Designing a minibinder against a MerR family regulator

The target is a MerR family transcriptional regulator from Maritalea, possibly just one domain of the protein.

Target sequence: MAPSAGGGYVYTIGDLADFFGITHRALRFYEDKGMLKPRRVGQKRLYSNKDRTKLRLILNGKQIGMTIREIQEFLESYELRDGNDVQMRKALAKIRSQRLLLKQRRESIEMSLQELERVEKIIAGMVEAGTALDE

The site is a largely helical stretch from L101 to E135. It presents charged residues (R105, E115, R118, E128), small serines (S108, S112) and hydrophobic side chains (L116, V119, I122, M126, L133). We begin with a 77-residue minibinder that lays two helices against it.

Starting binder: NNPSGLTPRQQAAVARLSRLLAELEEVKRETERKVEAILTAPEPPTEVEQEQVAFLRGLLAIMQFAMDTARRKLAAA

Computed backbone of the complex, before any changes:
């Protein structure tokens, strides 16, 4: 029996946790969601290079605000490489949609800051005038 | 001689507070129109628009509190 191309399962949970600066609990959570698929080799639970790559994708997706479900869908498209180009285009469309949403939120925040500044100036003046009146 | 019972500085403060109150009333009306425009549009509000409505409603409450406070001070003067 020949080993599969792409190597073996070489990383312990500690190796991945240390490499990415995350907890063992987080890694077990992703395993429970089916996002990482370690194997038992003897008494050890080991992760592959593919799992390491998937973990990087998971953490990057979280950083840009993707939900766990969105990340799961993206990983499924990644694993199906040639089987479904439609799934990869769907993942790309989700990323583009998230970028647009974040840009819209940024614009909304800037407008809100301008409104706060306007109201702040008025209320600050009212406080000053009210204080002068009470004297 | 001060027939109103207010010093000249207090009279200026009343005038300034009255002007700022009127200004804040206009800002409040503009803000109310923004909220109404979002909520009465044919399309349901987007997630960003819902967040904006929540923010604007909070700002309306703060403005109302400030306006009520100013009105009480003017009435007491």
């Amino acid at each position: 029996m020949a080993p599969s191309a792409g190597g073996g399962y070489v990383y312990t949970i500690g190796d991945l946790a240390d490499f990415f600066g995350i907890t063992h609990r987080a890694l077990r959570f992703y395993e429970d969601k089916g996002m990482l698929k370690p194997r038992r080799v003897g008494q050890k639970r080991l992760y592959s290079n593919k799992d390491r790559t998937k973990l990087r994708l998971i953490l990057n997706g979280k950083q840009i605000g993707m939900t766990i479900r969105e990340i799961q869908e993206f990983l499924e498209s990644y694993e199906l490489r040639d089987g479904n180009d439609v799934q990869m285009r769907k993942a790309l469309a989700k990323i583009r949609s998230q970028r647009l949403l974040l840009k819209q939120r940024r614009e909304s925040i800037e407008m809100s800051l301008q409104e706060l500044e306007r109201v702040e100036k008025i209320i600050a003046g009212m406080v000053e005038a009210g204080t002068a009146l009470d004297e | 001689n001060n027939p109103s019972g207010l010093t000249p500085r207090q009279q200026a403060a009343v005038a300034r507070l009255s002007r700022l109150l009127a200004e804040l009333e206009e800002v409040k009306r503009e803000t109310e129109r923004k909220v109404e425009a979002i909520l009465t549009a044919p399309e349901p509000p987007t997630e960003v628009e819902q967040e904006q409505v929540a923010f604007l409603r909070g700002l309306l409450a703060i403005m109302q509190f400030a306006m009520d406070t100013a009105r009480r001070k003017l009435a007491a003067a």

Nothing here is measured in a lab: every structure and every outcome is computed. Each candidate carries one or more swaps in the binder and is compared with the parent, the best design so far.

1. Can you tell me whether K34R+A77G affects binding to the target? Result: It doesn't appear to, in the prediction. Arginine at position 34, in the first helix, keeps lysine's salt bridge to target E115. Glycine at the binder's tail loses alanine's contact with target L133, which seems dispensable. The parent stays.

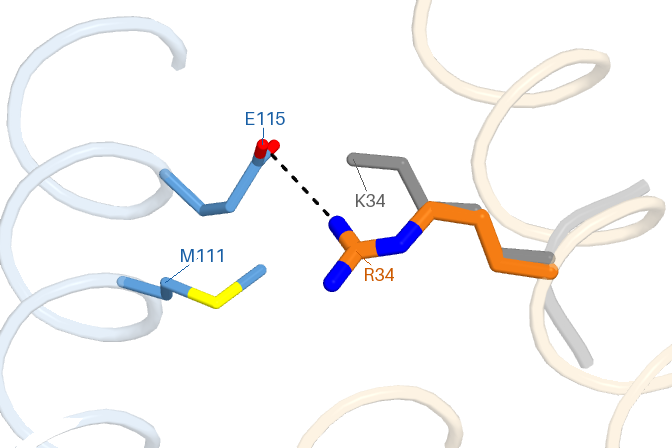
K34R beside target M111 and E115, with the old side chain gray, the new one orange and target residues blue, as in all close-ups. These views use one predicted model apiece and draw its polar contacts as dashes; the text counts only contacts that most of the models share.

2. Is binding preserved in the V14I variant? Result: Yes, predicted binding is essentially preserved. Valine and isoleucine, both branched and hydrophobic, rest against target L133 from the first helix. The extra carbon finds no new partner, and the swap is not kept.

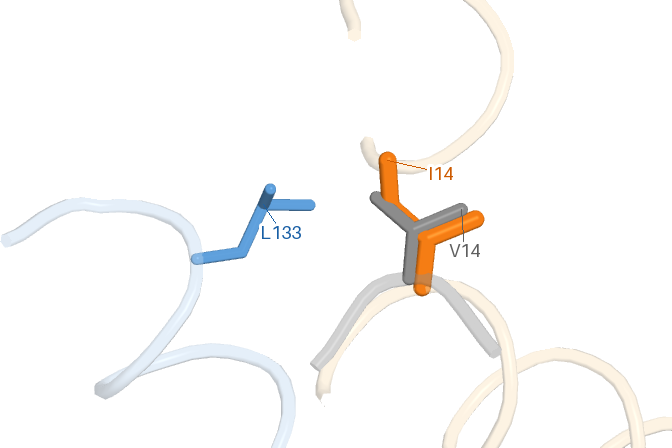
V14I beside target L133.

3. Does R16K+Q52E cost us anything? Result: No, modelled binding holds. In the first helix, lysine keeps arginine's salt bridge to target E128 and its contact with A129, but not with G125. In the second, glutamate gives up glutamine's hydrogen bonds to target S108 and S112 and only grazes S108. Those bonds may contribute little in this parent, which stays.

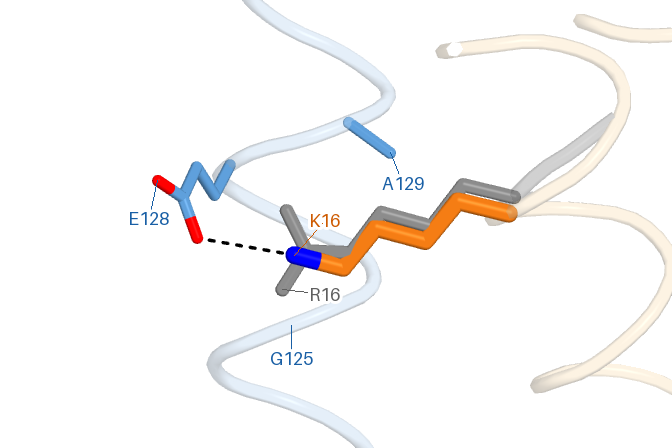
R16K with target G125, E128 and A129.

4. Assuming V27E+F55Y were built, would it beat the parent? Result: Probably not; it is predicted to fall short. Position 27, in the first helix, trades a nonpolar contact with target R118 for a salt bridge, while binder E30 loses its own bridge to that arginine. Tyrosine at 55, in the second helix, keeps phenylalanine's contacts with target S112 and L116 and adds a hydrogen bond to the S112 backbone. The two glutamates may compete, or the hydroxyl may be awkward to bury; we cannot tell which swap hurts.

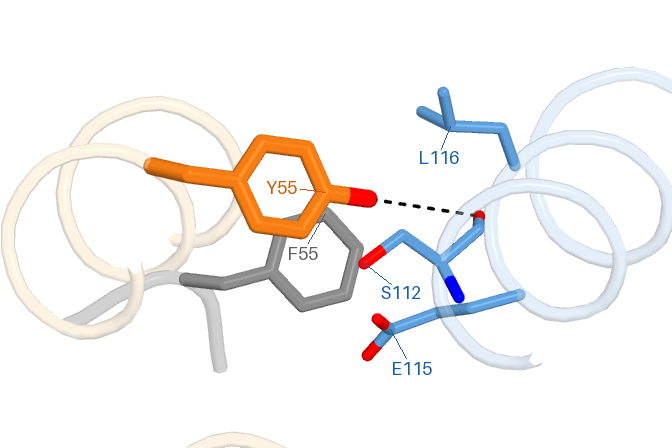
F55Y with target S112, E115 and L116.

5. Would E51I bind better or worse than the parent? Result: Worse, by prediction. Glutamate in the second helix forms a salt bridge with target R105, whereas isoleucine finds no lasting partner. Far away, binder Q10 also loses its hydrogen bond to the backbone of target E135. The missing charge pair is the likeliest cause.

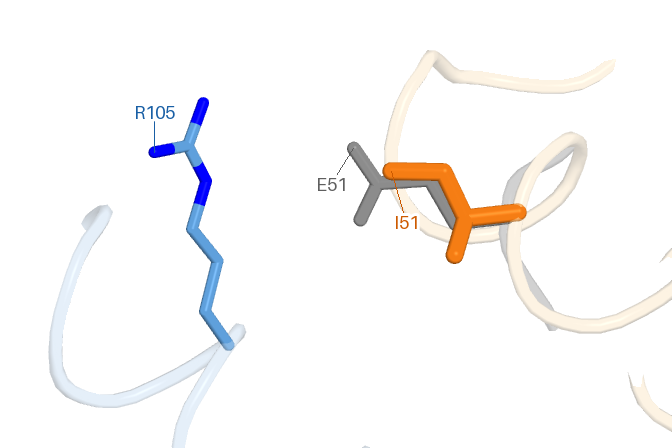
E51I near target R105.

6. Does L56Y affect how the binder holds the target? Result: It seems to: predicted binding improves. Leucine at this second-helix position makes no consistent contact, while the longer tyrosine just reaches target M111. Binder Q52 also settles against target S108. The ring may help seat this part of the helix, though such light contacts hardly explain the gain. L56Y enters the parent.

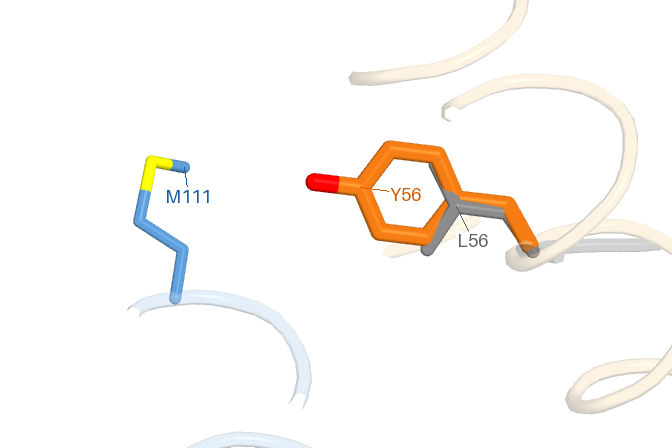
L56Y near target M111.

7. Is binding preserved in the Q11R variant? Result: Yes, it is computed to be much the same. Neither glutamine nor arginine engages the target from this spot in the first helix, so the added charge has nothing there to pair with. The parent stays.

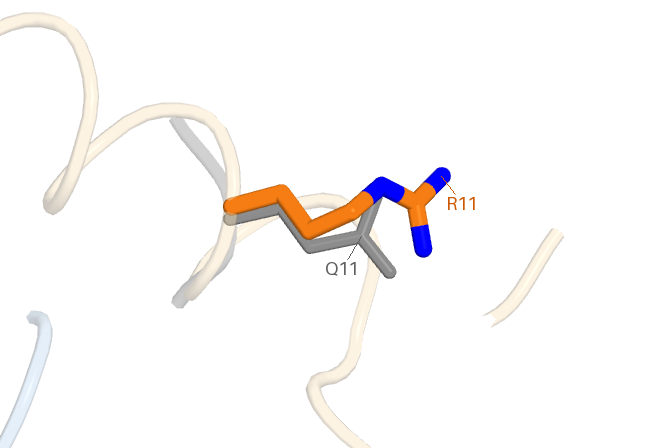
Q11R, with no target residue near enough to draw.

8. Does E51D+F55V cost us anything? Result: Yes, predicted binding drops. Aspartate keeps the negative charge but loses the bridge to target R105, presumably because it is too short. Valine only brushes target S112, where phenylalanine covers both S112 and L116. Binder L59 picks up L116, while binder V48 loses target Q104. Either shortened side chain could be responsible.

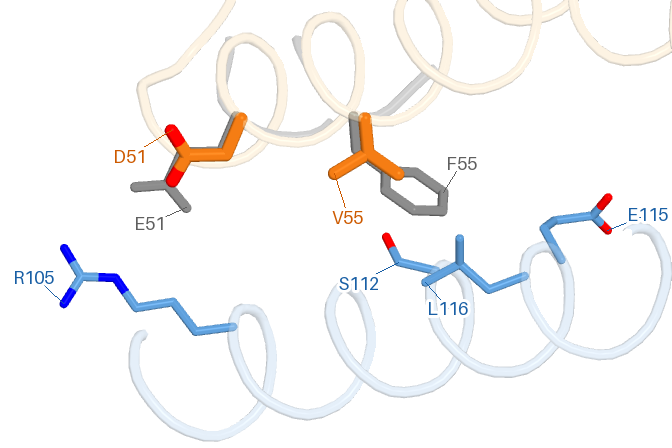
F55V+E51D with target R105, S112, E115 and L116.

9. Assuming V14I were built into the present parent, would it come out ahead? Result: Probably not; the two are predicted to be even. Isoleucine again meets target L133 as valine does. Binder Q52 gains a hydrogen bond to target S112 and loses its snug fit against S108, with no evident net effect. The swap is set aside.

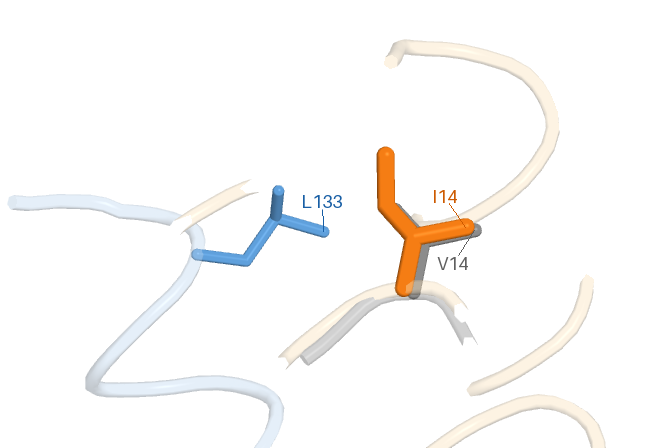
V14I next to target L133.

10. Would F55V+A77G bind better or worse than the parent? Result: Worse, in the model. Valine again loses target L116 and scarcely reaches S112, and glycine lets go of target L133. Since A77G is tolerated in candidate 1, suspicion falls on the missing aromatic ring, although F55V is never tested alone.

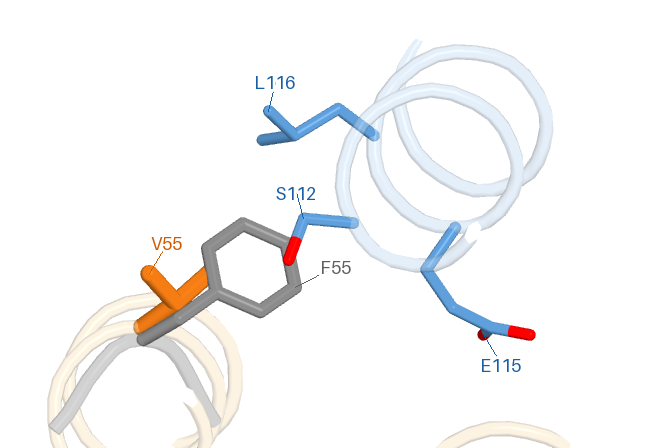
F55V with target S112, E115 and L116.

11. Can you tell me whether R9K+L17D affects binding? Result: It seems to: predicted binding weakens sharply. Both positions lie in the first helix. Lysine keeps arginine's bridge to target E135, while aspartate keeps leucine's contact with target A129 but loses M126. Binder A13 and R16 also slip from target A132 and G125, respectively, amid smaller shifts in the second helix. A charge on a hydrophobic patch is the probable culprit, since it must shed water with no partner to compensate.

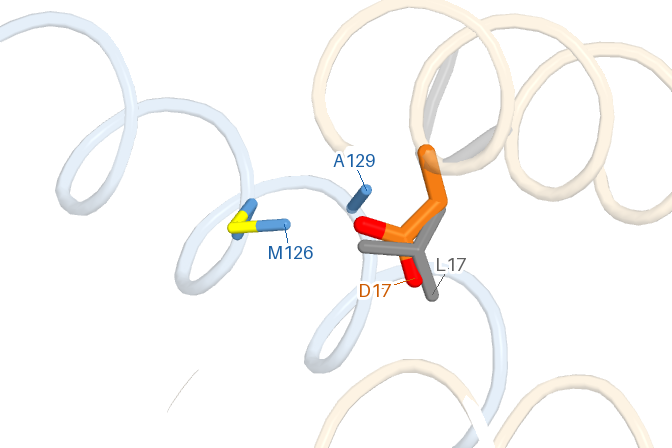
L17D with target M126 and A129.

12. Is binding preserved in the R9N variant? Result: Yes, essentially preserved in the prediction. Asparagine loses the salt bridge to target E135 and makes no stable contact in its place. A bridge to the target's last residue is probably exposed to water and worth little, which also points toward L17D in the previous candidate. The parent stays.

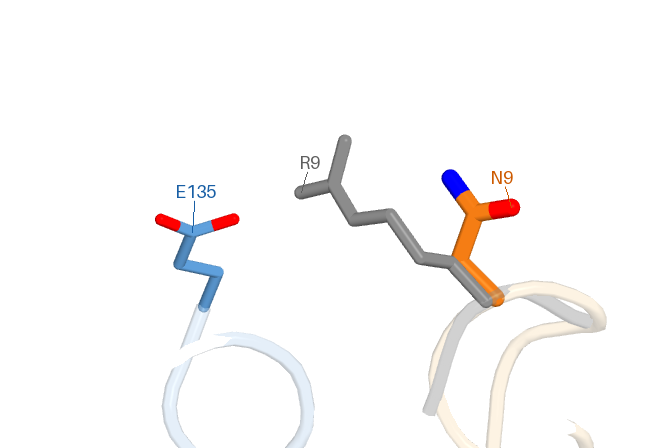
R9N near target E135.

13. Does V14I+Q52R cost us anything? Result: No, it gains predicted binding. Isoleucine keeps the contact with target L133. At 52, glutamine touches and hydrogen-bonds to target S108; arginine keeps that, adds hydrogen bonds to the S108 backbone and S112, lies along M111 and forms a salt bridge with E115. Binder F55 and Y56 now meet E115 too, Y56 through a hydrogen bond, although binder Q10 loses its bond to the E135 backbone. Because V14I alone is neutral on this parent, arginine's reach and charge likely supply the gain. Both swaps enter the parent.

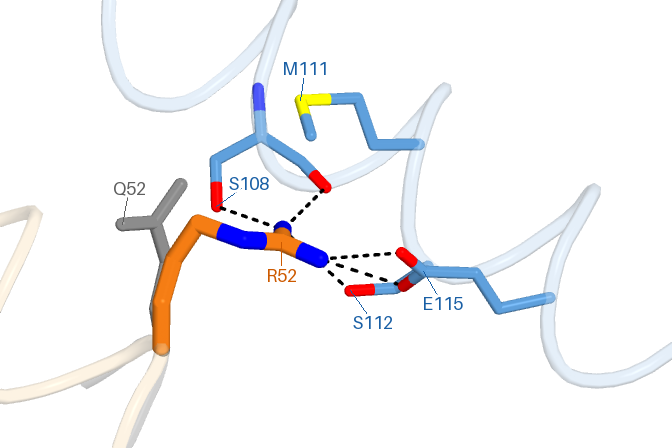
Q52R with target S108, M111, S112 and E115.

14. Assuming R52Q+Y56R were built, would it beat the parent? Result: Probably not; it is expected to bind less well. Glutamine retains the hydrogen bonds to target S108 and S112 but loses M111 and the bridge to E115. Arginine at 56 bridges to E115 instead, replacing tyrosine's hydrogen bond and close contact, and binder V48 gains target R105. Moving the charge one helical turn apparently cannot replace what R52 and Y56 do together.

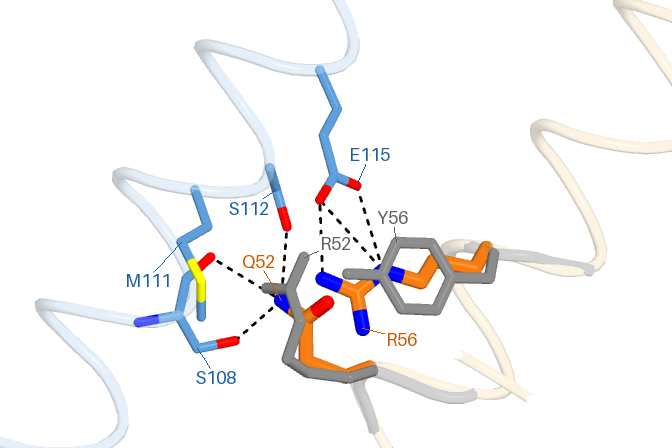
R52Q+Y56R with target S108, M111, S112 and E115.

15. Would Q10E+F65L bind better or worse than the parent? Result: Neither; the prediction is about the same. Glutamate in the first helix loosens glutamine's contact with target L133, and binder A13 and A77 lose target A132 and L133, respectively. Position 65, in the second helix, stays clear of the target with either residue. This end of the site again looks forgiving, and the parent stays.

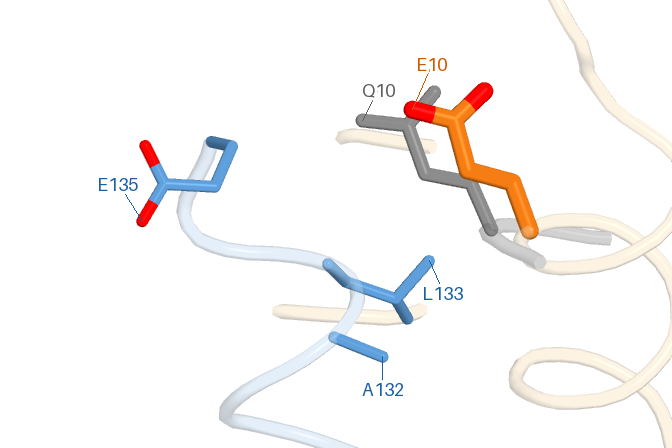
Q10E with target A132, L133 and E135.

16. Does R52K+F55K affect how the binder holds the target? Result: It seems to: modelled binding falls steeply. Lysine at 52 only skims target S108, losing arginine's hydrogen bonds, M111 contact and bridge to E115. Lysine at 55 only skims S112, where the ring covers S112, E115 and L116. Positive charge alone evidently does not suffice, though the two swaps' shares cannot be separated.

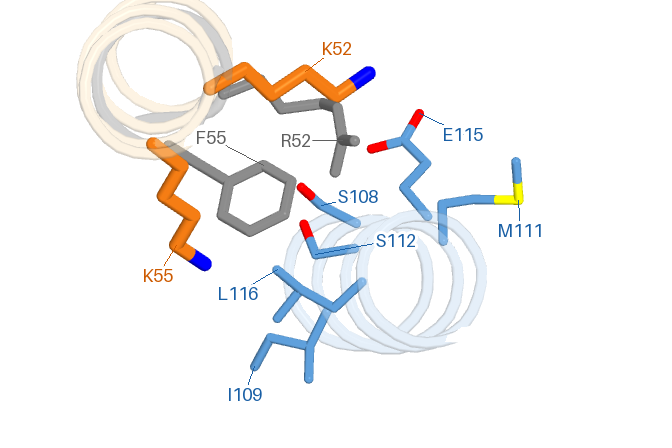
R52K+F55K with target S108, I109, M111, S112, E115 and L116.

The best design is candidate 13, carrying V14I+Q52R+L56Y. Its predicted binding is far better than the starting design's, and its interface is modelled with confidence.

Final binder: NNPSGLTPRQQAAIARLSRLLAELEEVKRETERKVEAILTAPEPPTEVEQERVAFYRGLLAIMQFAMDTARRKLAAA

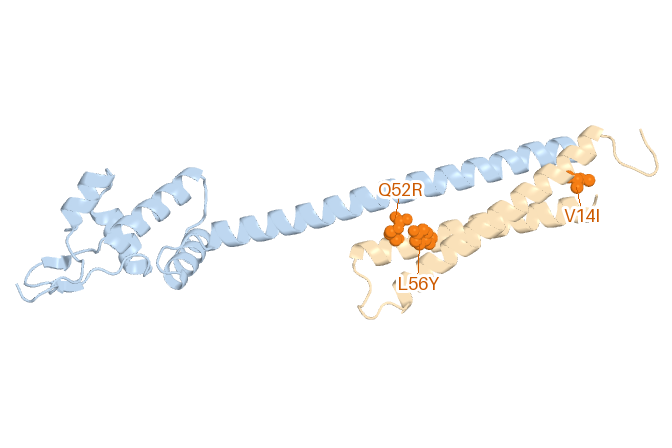
The final complex, with the target pale blue, the binder pale orange and side chains that differ from the start as orange spheres.

So what does this target want? The predictions favor a cluster on the binder's second helix: arginine at 52 to span target S108 to E115, phenylalanine at 55 to cover S112 and L116, tyrosine at 56 to meet E115, and glutamate at 51 to reach R105. On the first helix, they favor a hydrophobic residue at 17 against target M126 and A129. Binder L20, L24, L59 and M63 extend that nonpolar surface over target V119, I122 and M126, though none is varied here. Positions 9, 10, 11, 14, 65 and 77 tolerate the swaps tried.

The predictions argue against shortening or removing the acid at 51 and, from paired swaps, against a charge at 17, a small or charged residue at 55, and lysine as a stand-in for R52. A new polar contact is no guarantee of a gain, especially when it displaces an existing one.